The site posed a problem of mixed chemistry: a binder had to cover exposed hydrophobic side chains on a largely helical surface while accommodating the charged, mostly acidic, residues around them. The target was a carrier domain-containing protein from Streptomycetaceae.

Target sequence: MTEDEIRAAVREVALEILELEPEELADEADLEDLGGDSIMRLELVSALQQRLGVRYTVDDEVRINSVKSAVEITQNVLAS

Starting antibody Fv: VH: QVQLVQSGAEVKKPGASVKVSCKASGYTYSRYEMHWVRQAPGQGLEWIGKIEAEDGDTHFNQKFEDRATLTVDRSTSTVYMELSSLRSEDTAVYYCAKQIRDVLLYWGQGTTVTVSS VL: DIQMTQSPSSLSASVGDRVTITCRTSGNINGWLAWYQQKPGKAPKLLIYNAANLLDAVPSRFSGSGSGTDYTLTISSLQPEDFATYYCQHLDWYSVTFGGGTKVEIK

The predicted pose of the binder on its target:
């Protein structure tokens, strides 16, 4: 998958789970600042795994804090 | 927002079967796995098995594999657990629990099943 | 086939005490461990996931630590509402394993 395809998928999932409009979700924004509590973060990571067909480690999950970091971590997982 | 509502208490005789339902409501992203966990009086949590809600694939604790059946009705978002050949030691509270990542995040209220002669 | 040994099975402690509960696994689970609290008559409630990640709604007196095969739940200053049974849990591809539970009694 390309970076743009990964970003589109990550944004689709995040918008749905956080119940945001597209303009409310900047790629660099901290998801906690957008209303992403610990439960929504668990839901987000779970949904990303299913949507992208990847498996995140514990360390990967801790580092997913924004659309941008989710894209970066997913690229690393897909490259390994 | 996610809510799991289970069917009511059951009283059964040894040798009978019981079928417990678990209806999911609220937000649910695409695919999820529903687990069944039981707890005998004064005892710990015991995993029975799980079902994938989308395709009905199941996995069981070997202890229950011969007696437990898990099914899903996707149109009503309801999962069923059936336990056959009941014994007194099957007396327990039965919980459904929805898996998110590697944890059981949402739990039903529990269904008490009493097996007595 | 991960086996989980939780200790102690029960303990009594006073309000304000520091309580420590351990969970030992038969193989390395790489931090894939959760802690649950269960009060009588209620379903278990998730407190900690990934060994150390505290849910936002859980009081900060709860903490988790550990790696490999040894994991710990700590309550830094026990409160009356912490009377409950605590379970560790590991989930892999095909199965779920719970520890045997630790009953915490306030006295």
């Amino acid at each position: 998958m390309t970076e743009d395809e990964i970003r589109a998928a990550v944004r689709e999932v995040a918008l749905e789970i956080l119940e945001l409009e597209p303009e409310e979700l900047a790629d660099e924004a901290d998801l906690e600042d957008l209303g992403g509590d610990s439960i929504m973060r668990l839901e987000l990571v779970s949904a990303l795994q299913q949507r992208l067909g990847v498996r995140y480690t514990v360390d990967d999950e801790v580092r997913i804090n924004s659309v941008k970091s989710a894209v970066e971590i997913t690229q690393n997982v897909l490259a390994s | 927002q996610v809510q799991l509502v289970q069917s009511g208490a059951e009283v059964k005789k040894p040798g009978a079967s019981v079928k417990v339902s678990c209806k999911a409501s609220g937000y649910t992203y695409s695919r999820y796995e529903m687990h069944w966990v039981r707890q005998a009086p004064g005892q710990g949590l015991e995993w029975i098995g799980k079902i994938e809600a989308e395709d009905g694939d199941t996995h069981f604790n070997q202890k229950f594999e011969d007696r437990a059946t898990l099914t899903v009705d996707r149109s009503t978002s309801t999962v069923y657990m059936e336990l056959s050949s009941l014994r007194s030691e099957d007396t327990a509270v039965y919980y459904c629990a929805k898996q998110i990542r590697d944890v059981l995040l949402y739990w039903g209220q529990g269904t008490t099943v009493t097996v007595s002669s | 086939d991960i086996q989980m040994t939780q200790s102690p099975s029960s303990l009594s402690a006073s309000v304000g005490d520091r309580v420590t509960i351990t969970c030992r696994t038969s193989g390395n689970i790489n931090g894939w461990l959760a802690w649950y609290q269960q009060k009588p008559g209620k379903a278990p409630k998730l407190l900690i996931y990934n060994a150390a990640n505290l849910l936002d709604a859980v009081p900060s007196r709860f903490s988790g630590s550990g790696s490999g095969t040894d994991y710990t739940l700590t309550i830094s200053s026990l409160q009356p509402e912490d009377f409950a049974t605590y379970y560790c849990q590991h989930l892999d591809w095909y199965s779920v394993t719970f520890g045997g539970g630790t009953k915490v009694e306030i006295k």

All structures and outcomes were computed rather than measured, with each edit's effect inferred from a predicted interface. Numbering is sequential along each chain, and binder residues are marked heavy or light.

Round 1 changed heavy R to V at position 31, heavy R to K at 101 and light L to Y at 55. Heavy R101 had touched target L42, V45, S46, Q49, Y56 and E61, while the other two only grazed the target. With these edits applied, predicted binding weakened. The lysine kept the E61 salt bridge but lost hydrogen bonds to Q49 and the Y56 backbone. New packing on Q50 and I39 apparently did not compensate.

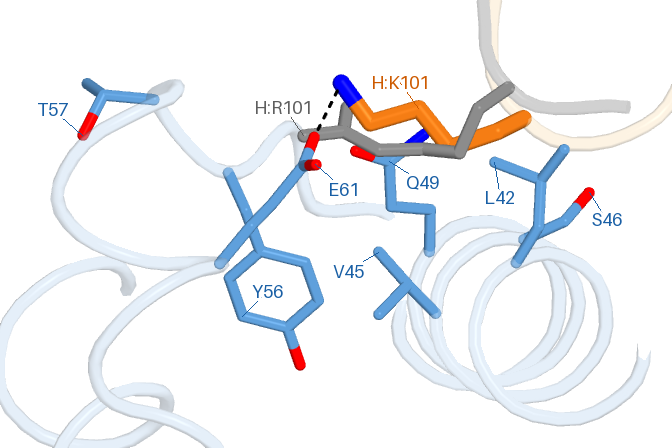
Heavy R to K at 101 near target L42, Q49 and E61, with the old side chain gray, the new orange and the target blue. Here and below, any dashes link polar atoms that lie close in one sampled model; the text goes by what most predictions agree on, which may be fewer bonds.

Round 2 changed heavy I to V at position 100, against target L42 and E43, and light W to Y at 32, against V58. The pair was flagged as probably tighter and became the incumbent. The valine kept both contacts, and the tyrosine added a hydrogen bond to the target's Y56 backbone, a possible source of the gain.

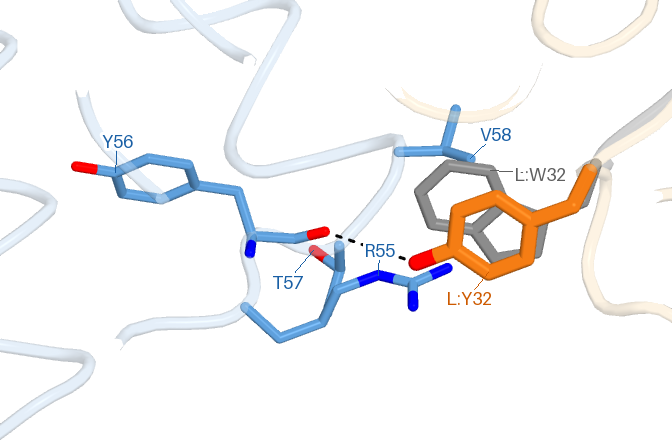
Light W to Y at 32 near target Y56 and V58.

Round 3 changed heavy D to Y at position 102 and light N to S at 53, neither previously in steady contact. The modelled complex seemed more loosely bound. The tyrosine hydrogen-bonded to target Q49 while packing shifted elsewhere, which did not clearly explain the loss.

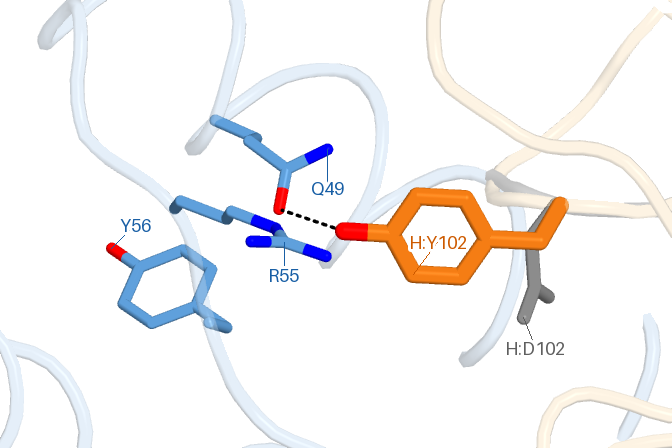
Heavy D to Y at 102 near target Q49 and R55.

Round 4 made three light edits: Y to F at position 32, L to I at 54 and D to S at 56. The tyrosine had contacted target Y56 and V58, the leucine had brushed S38, and the aspartate had bonded to S38 near D37. Together they improved predicted binding and were carried forward. The phenylalanine lay against T57 and V58, so the Y56 hydrogen bond appeared dispensable. The serine held S38 without a negative charge beside D37, which may have helped.

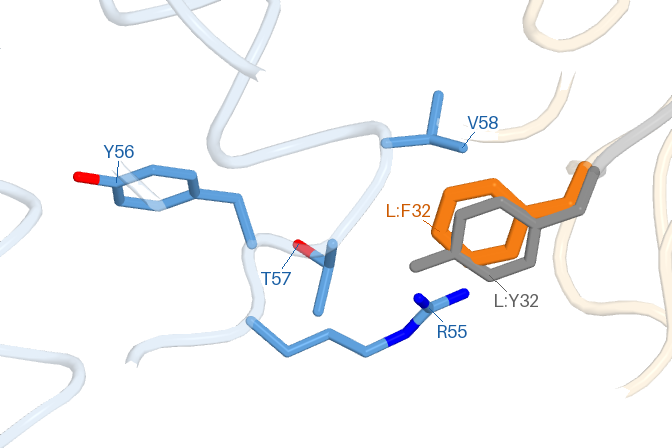
Light Y to F at 32 near target T57 and V58.

Round 5 changed heavy Y to L at position 29, light N to L at 30 and light N to I at 50. Heavy Y29 had rested on target E16 and I17, light N30 had grazed V58, and light N50 had contacted V58 and E61. Predicted affinity trailed the incumbent's by far. Packing survived, but hydrogen bonds to the E16 backbone and E61 vanished, perhaps leaving polar groups covered without partners.

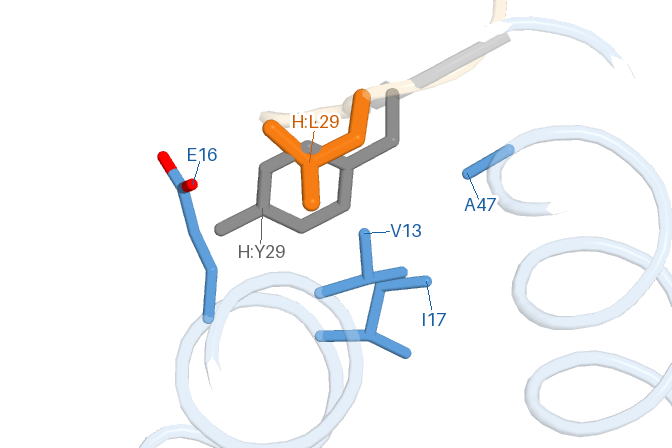
Heavy Y to L at 29 near target V13, E16 and I17.

Round 6 changed heavy D to R at position 102, by now salt-bridged to target R55, and heavy L to M at 105, against L42. Once these were applied, expected binding weakened sharply. No reliable pose emerged, so repulsion between the new arginine and R55 remained a conjecture.

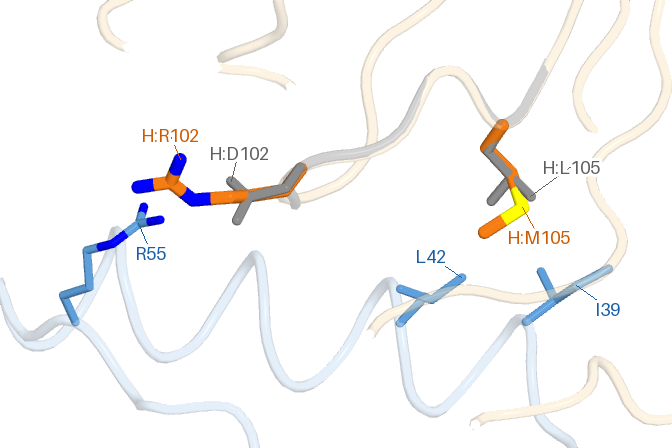
Heavy D to R at 102 and L to M at 105, overlaid on the earlier pose near target I39, L42 and R55.

Round 7 changed heavy R to P at position 101, heavy D to Y at 102 and light F to W at 32. The heavy pair had formed salt bridges with target E61 and R55, and the phenylalanine had covered T57 and V58. The variant was flagged as probably much looser. Its placement was uncertain, though removing both bridging charges may have been costly.

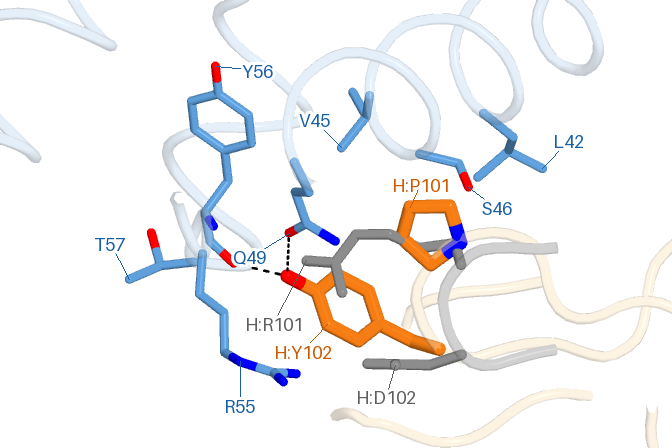
Heavy R to P at 101 and D to Y at 102, with target L42, Q49 and R55.

Round 8 changed heavy R to H at position 31, against target Q50, and heavy L to E at 105, against L42. The computed complex seemed far more loosely bound. It gave no dependable contacts, but burying a carboxylate against leucine would generally be unfavorable.

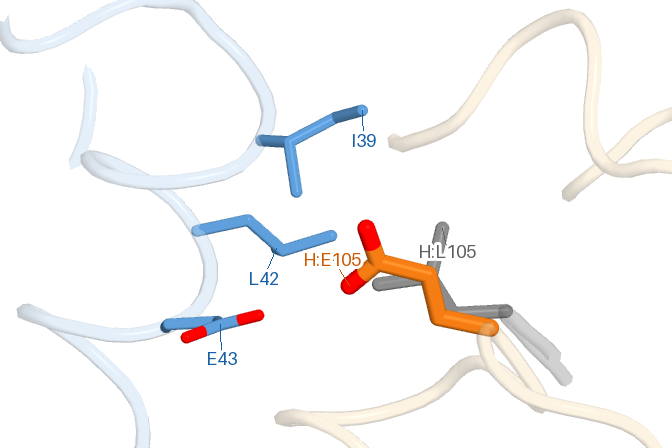
Heavy L to E at 105, with target I39, L42 and E43.

Round 9 changed light N to V at position 30, which skimmed target V58, and light Y to M at 49, a framework position against L42. The edits greatly weakened predicted binding. The methionine still reached L42, the valine made no steady contact, and heavy R31 lost target Q50. A flexible chain may have been a poor substitute for the ring.

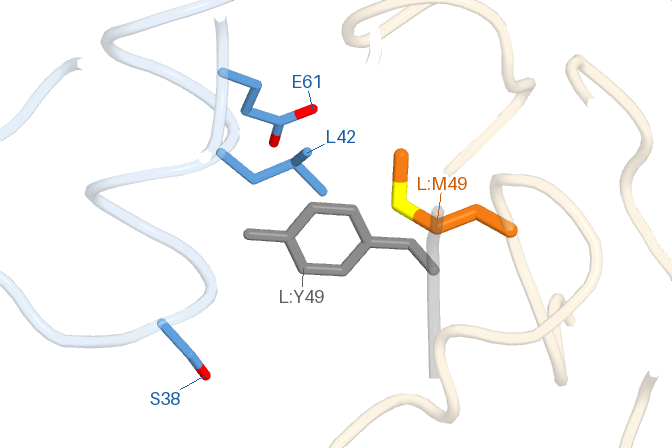
Light Y to M at 49 near target L42 and E61.

Round 10 changed light F to L at position 32, over target T57 and V58, and light Y to R at 49, over L42. Modelled affinity fell well behind the incumbent's. The arginine gained a salt bridge to E61, but the leucine scarcely reached V58, suggesting that an extra charge pair could not replace aromatic packing.

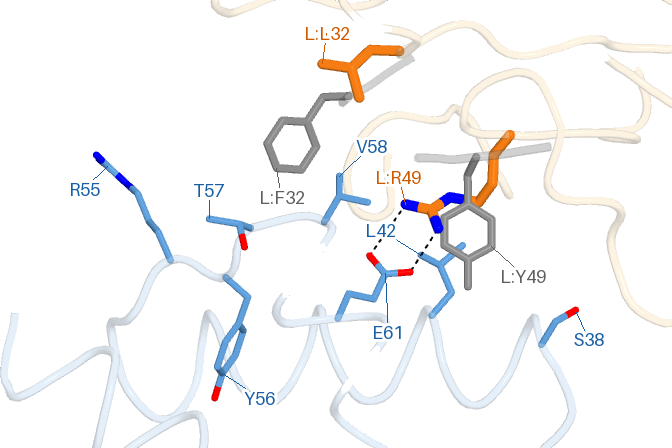
Light Y to R at 49 and F to L at 32 near target L42, V58 and E61.

Round 11 changed heavy Y to F at position 29, against target E16 and I17, and heavy V to D at 103, against L42. With both applied, the hold on the target was expected to weaken greatly. The phenylalanine lost steady contact and the aspartate hardly met L42. The missing hydroxyl, the charge near a hydrophobic patch, or both may have outweighed new salt bridges elsewhere.

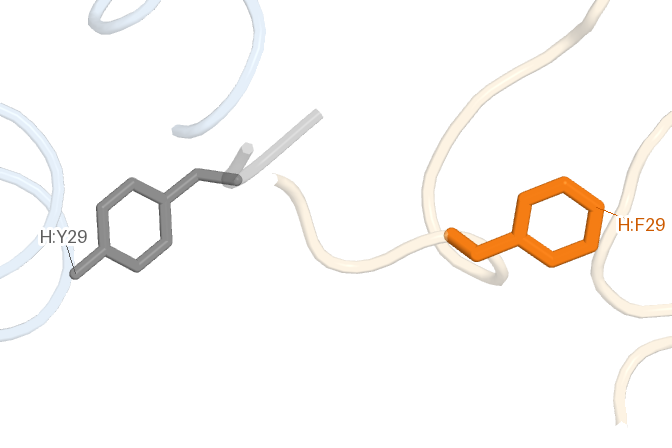
Heavy Y to F at 29, with the old binder overlaid on the new pose and no target residue near enough to draw.

Round 12 changed light F to M at position 32 and light Y to I at 49, the rings covering target T57, V58 and L42. This was flagged as probably far looser. Contact with V58 and L42 persisted, but the methionine missed T57. Hydrophobicity alone seemed insufficient to replace both rings.

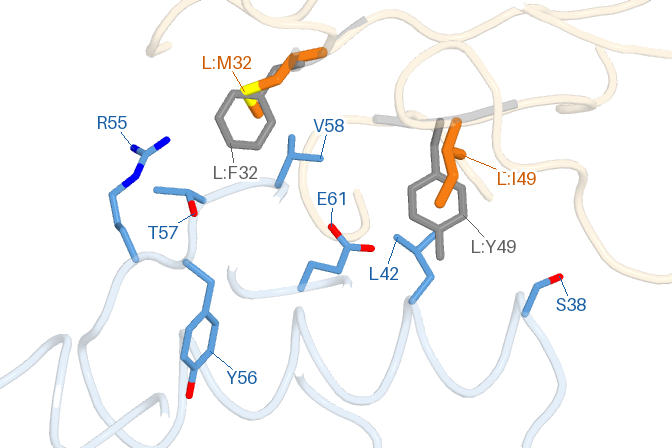
Light F to M at 32 and Y to I at 49 near target L42, T57 and V58.

Round 13 changed heavy D to S at position 102, paired with target R55, and light S to D at 56, bonded to S38. The modelled complex seemed about as tightly bound, and the incumbent stayed. The salt bridge disappeared while the S38 backbone bond remained. New contacts from heavy R101 to target Y56 and T57 may have offset the loss.

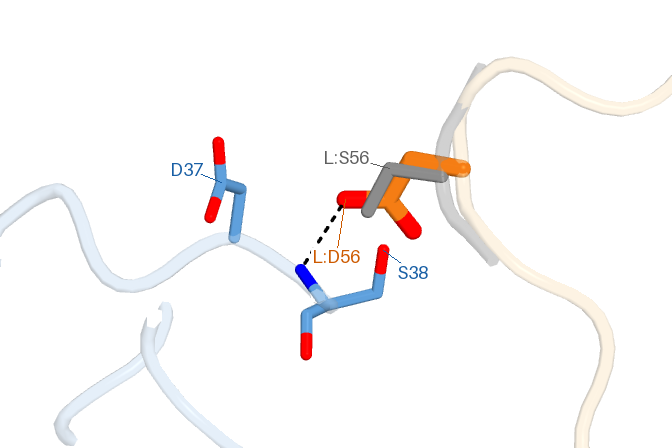
Light S to D at 56 near target D37 and S38.

Round 14 changed heavy S to E at position 30, hydrogen-bonded to target E43, and light I to L at 54, at the fringe of S38. The edits weakened predicted binding. The leucine remained peripheral, while the glutamate lost the bond, plausibly because E43 repelled it.

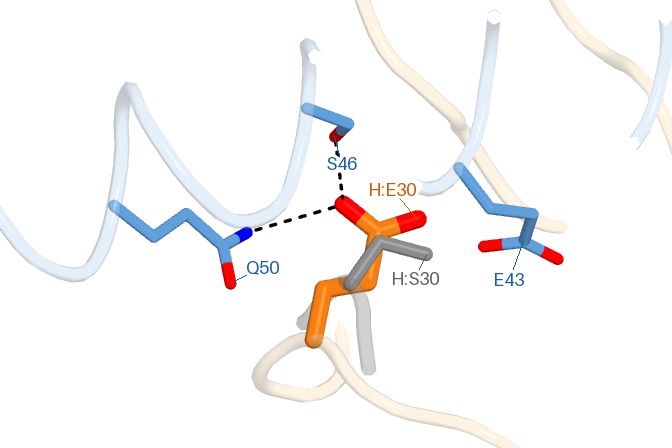
Heavy S to E at 30 near target E43, S46 and Q50.

Round 15 changed heavy R to Y at position 101 and light S to D at 56. The arginine had touched target L42, S46, Q49 and Y56 and bridged to E61, close to the like-charged R55. The serine had bonded to S38. Predicted affinity exceeded the incumbent's, and both edits were kept. The tyrosine covered L42, V45 and Q49, the aspartate held S38, and light Y49 and N53 took up hydrogen bonding to target E61. Ring packing and relief of repulsion were plausible reasons, although neither edit was tested alone.

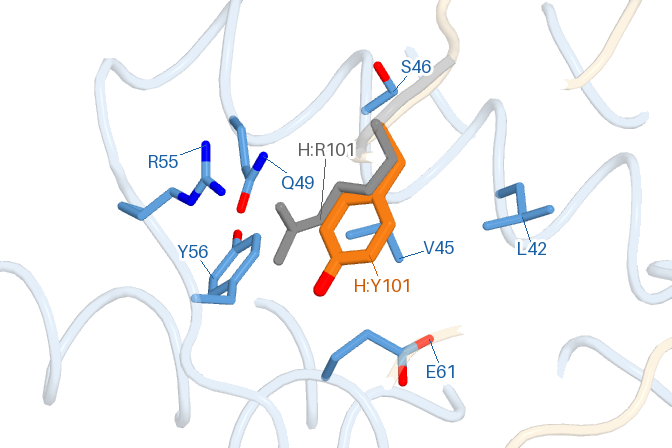
Heavy R to Y at 101 near target L42, V45, Q49 and R55.

Round 16 changed heavy Y to P at position 101, on target L42, V45 and Q49, and light D to E at 56, on S38. With these applied, predicted binding persisted roughly unchanged, and the incumbent stayed. The proline still covered L42 and V45, and the glutamate held S38 despite nearby target E32 and D37. Proline alone was therefore unlikely to explain round 7.

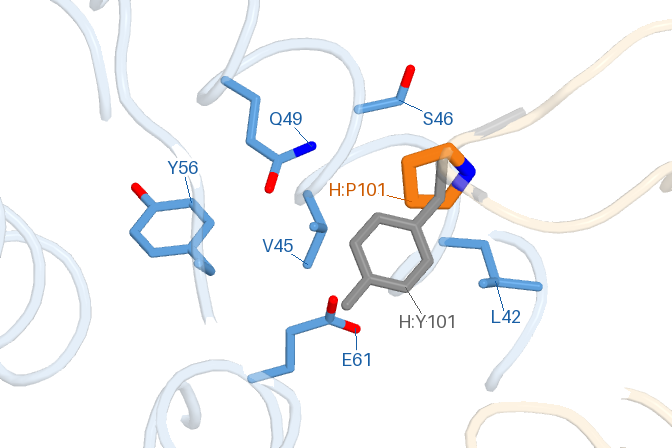
Heavy Y to P at 101 near target L42, V45 and S46.

The best design came from round 15 and was predicted to bind far better than the start. Its net edits were heavy I to V at 100 and R to Y at 101, and light W to F at 32 and L to I at 54.

Final design: VH: QVQLVQSGAEVKKPGASVKVSCKASGYTYSRYEMHWVRQAPGQGLEWIGKIEAEDGDTHFNQKFEDRATLTVDRSTSTVYMELSSLRSEDTAVYYCAKQVYDVLLYWGQGTTVTVSS VL: DIQMTQSPSSLSASVGDRVTITCRTSGNINGFLAWYQQKPGKAPKLLIYNAANILDAVPSRFSGSGSGTDYTLTISSLQPEDFATYYCQHLDWYSVTFGGGTKVEIK

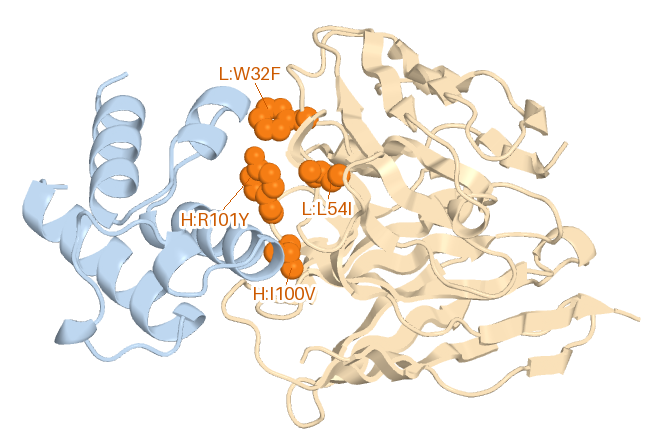
The final complex, with the target pale blue, the binder pale orange and side chains differing from the start as orange spheres.

Although edits always came in groups, the predictions favored a hydrophobic cover for target L42 and its neighbors, built from heavy V100, V103 and L105 and light Y49. Heavy 101 suited an uncharged side chain reaching target V45, either tyrosine or proline, and light 32 suited an aromatic ring against target V58. Around this core they favored hydrogen-bonding partners: heavy S30 and Y106 for target E43, light Y49 and N53 for target E61, and serine or an acid at light 56 for target S38. Heavy Y29 was best retained beside target E16 and I17, whereas the heavy D102 salt bridge appeared replaceable. The predictions argued against acids at heavy 30, 103 or 105, against arginine or tyrosine at heavy 102, and against giving up the rings at light 32 and 49.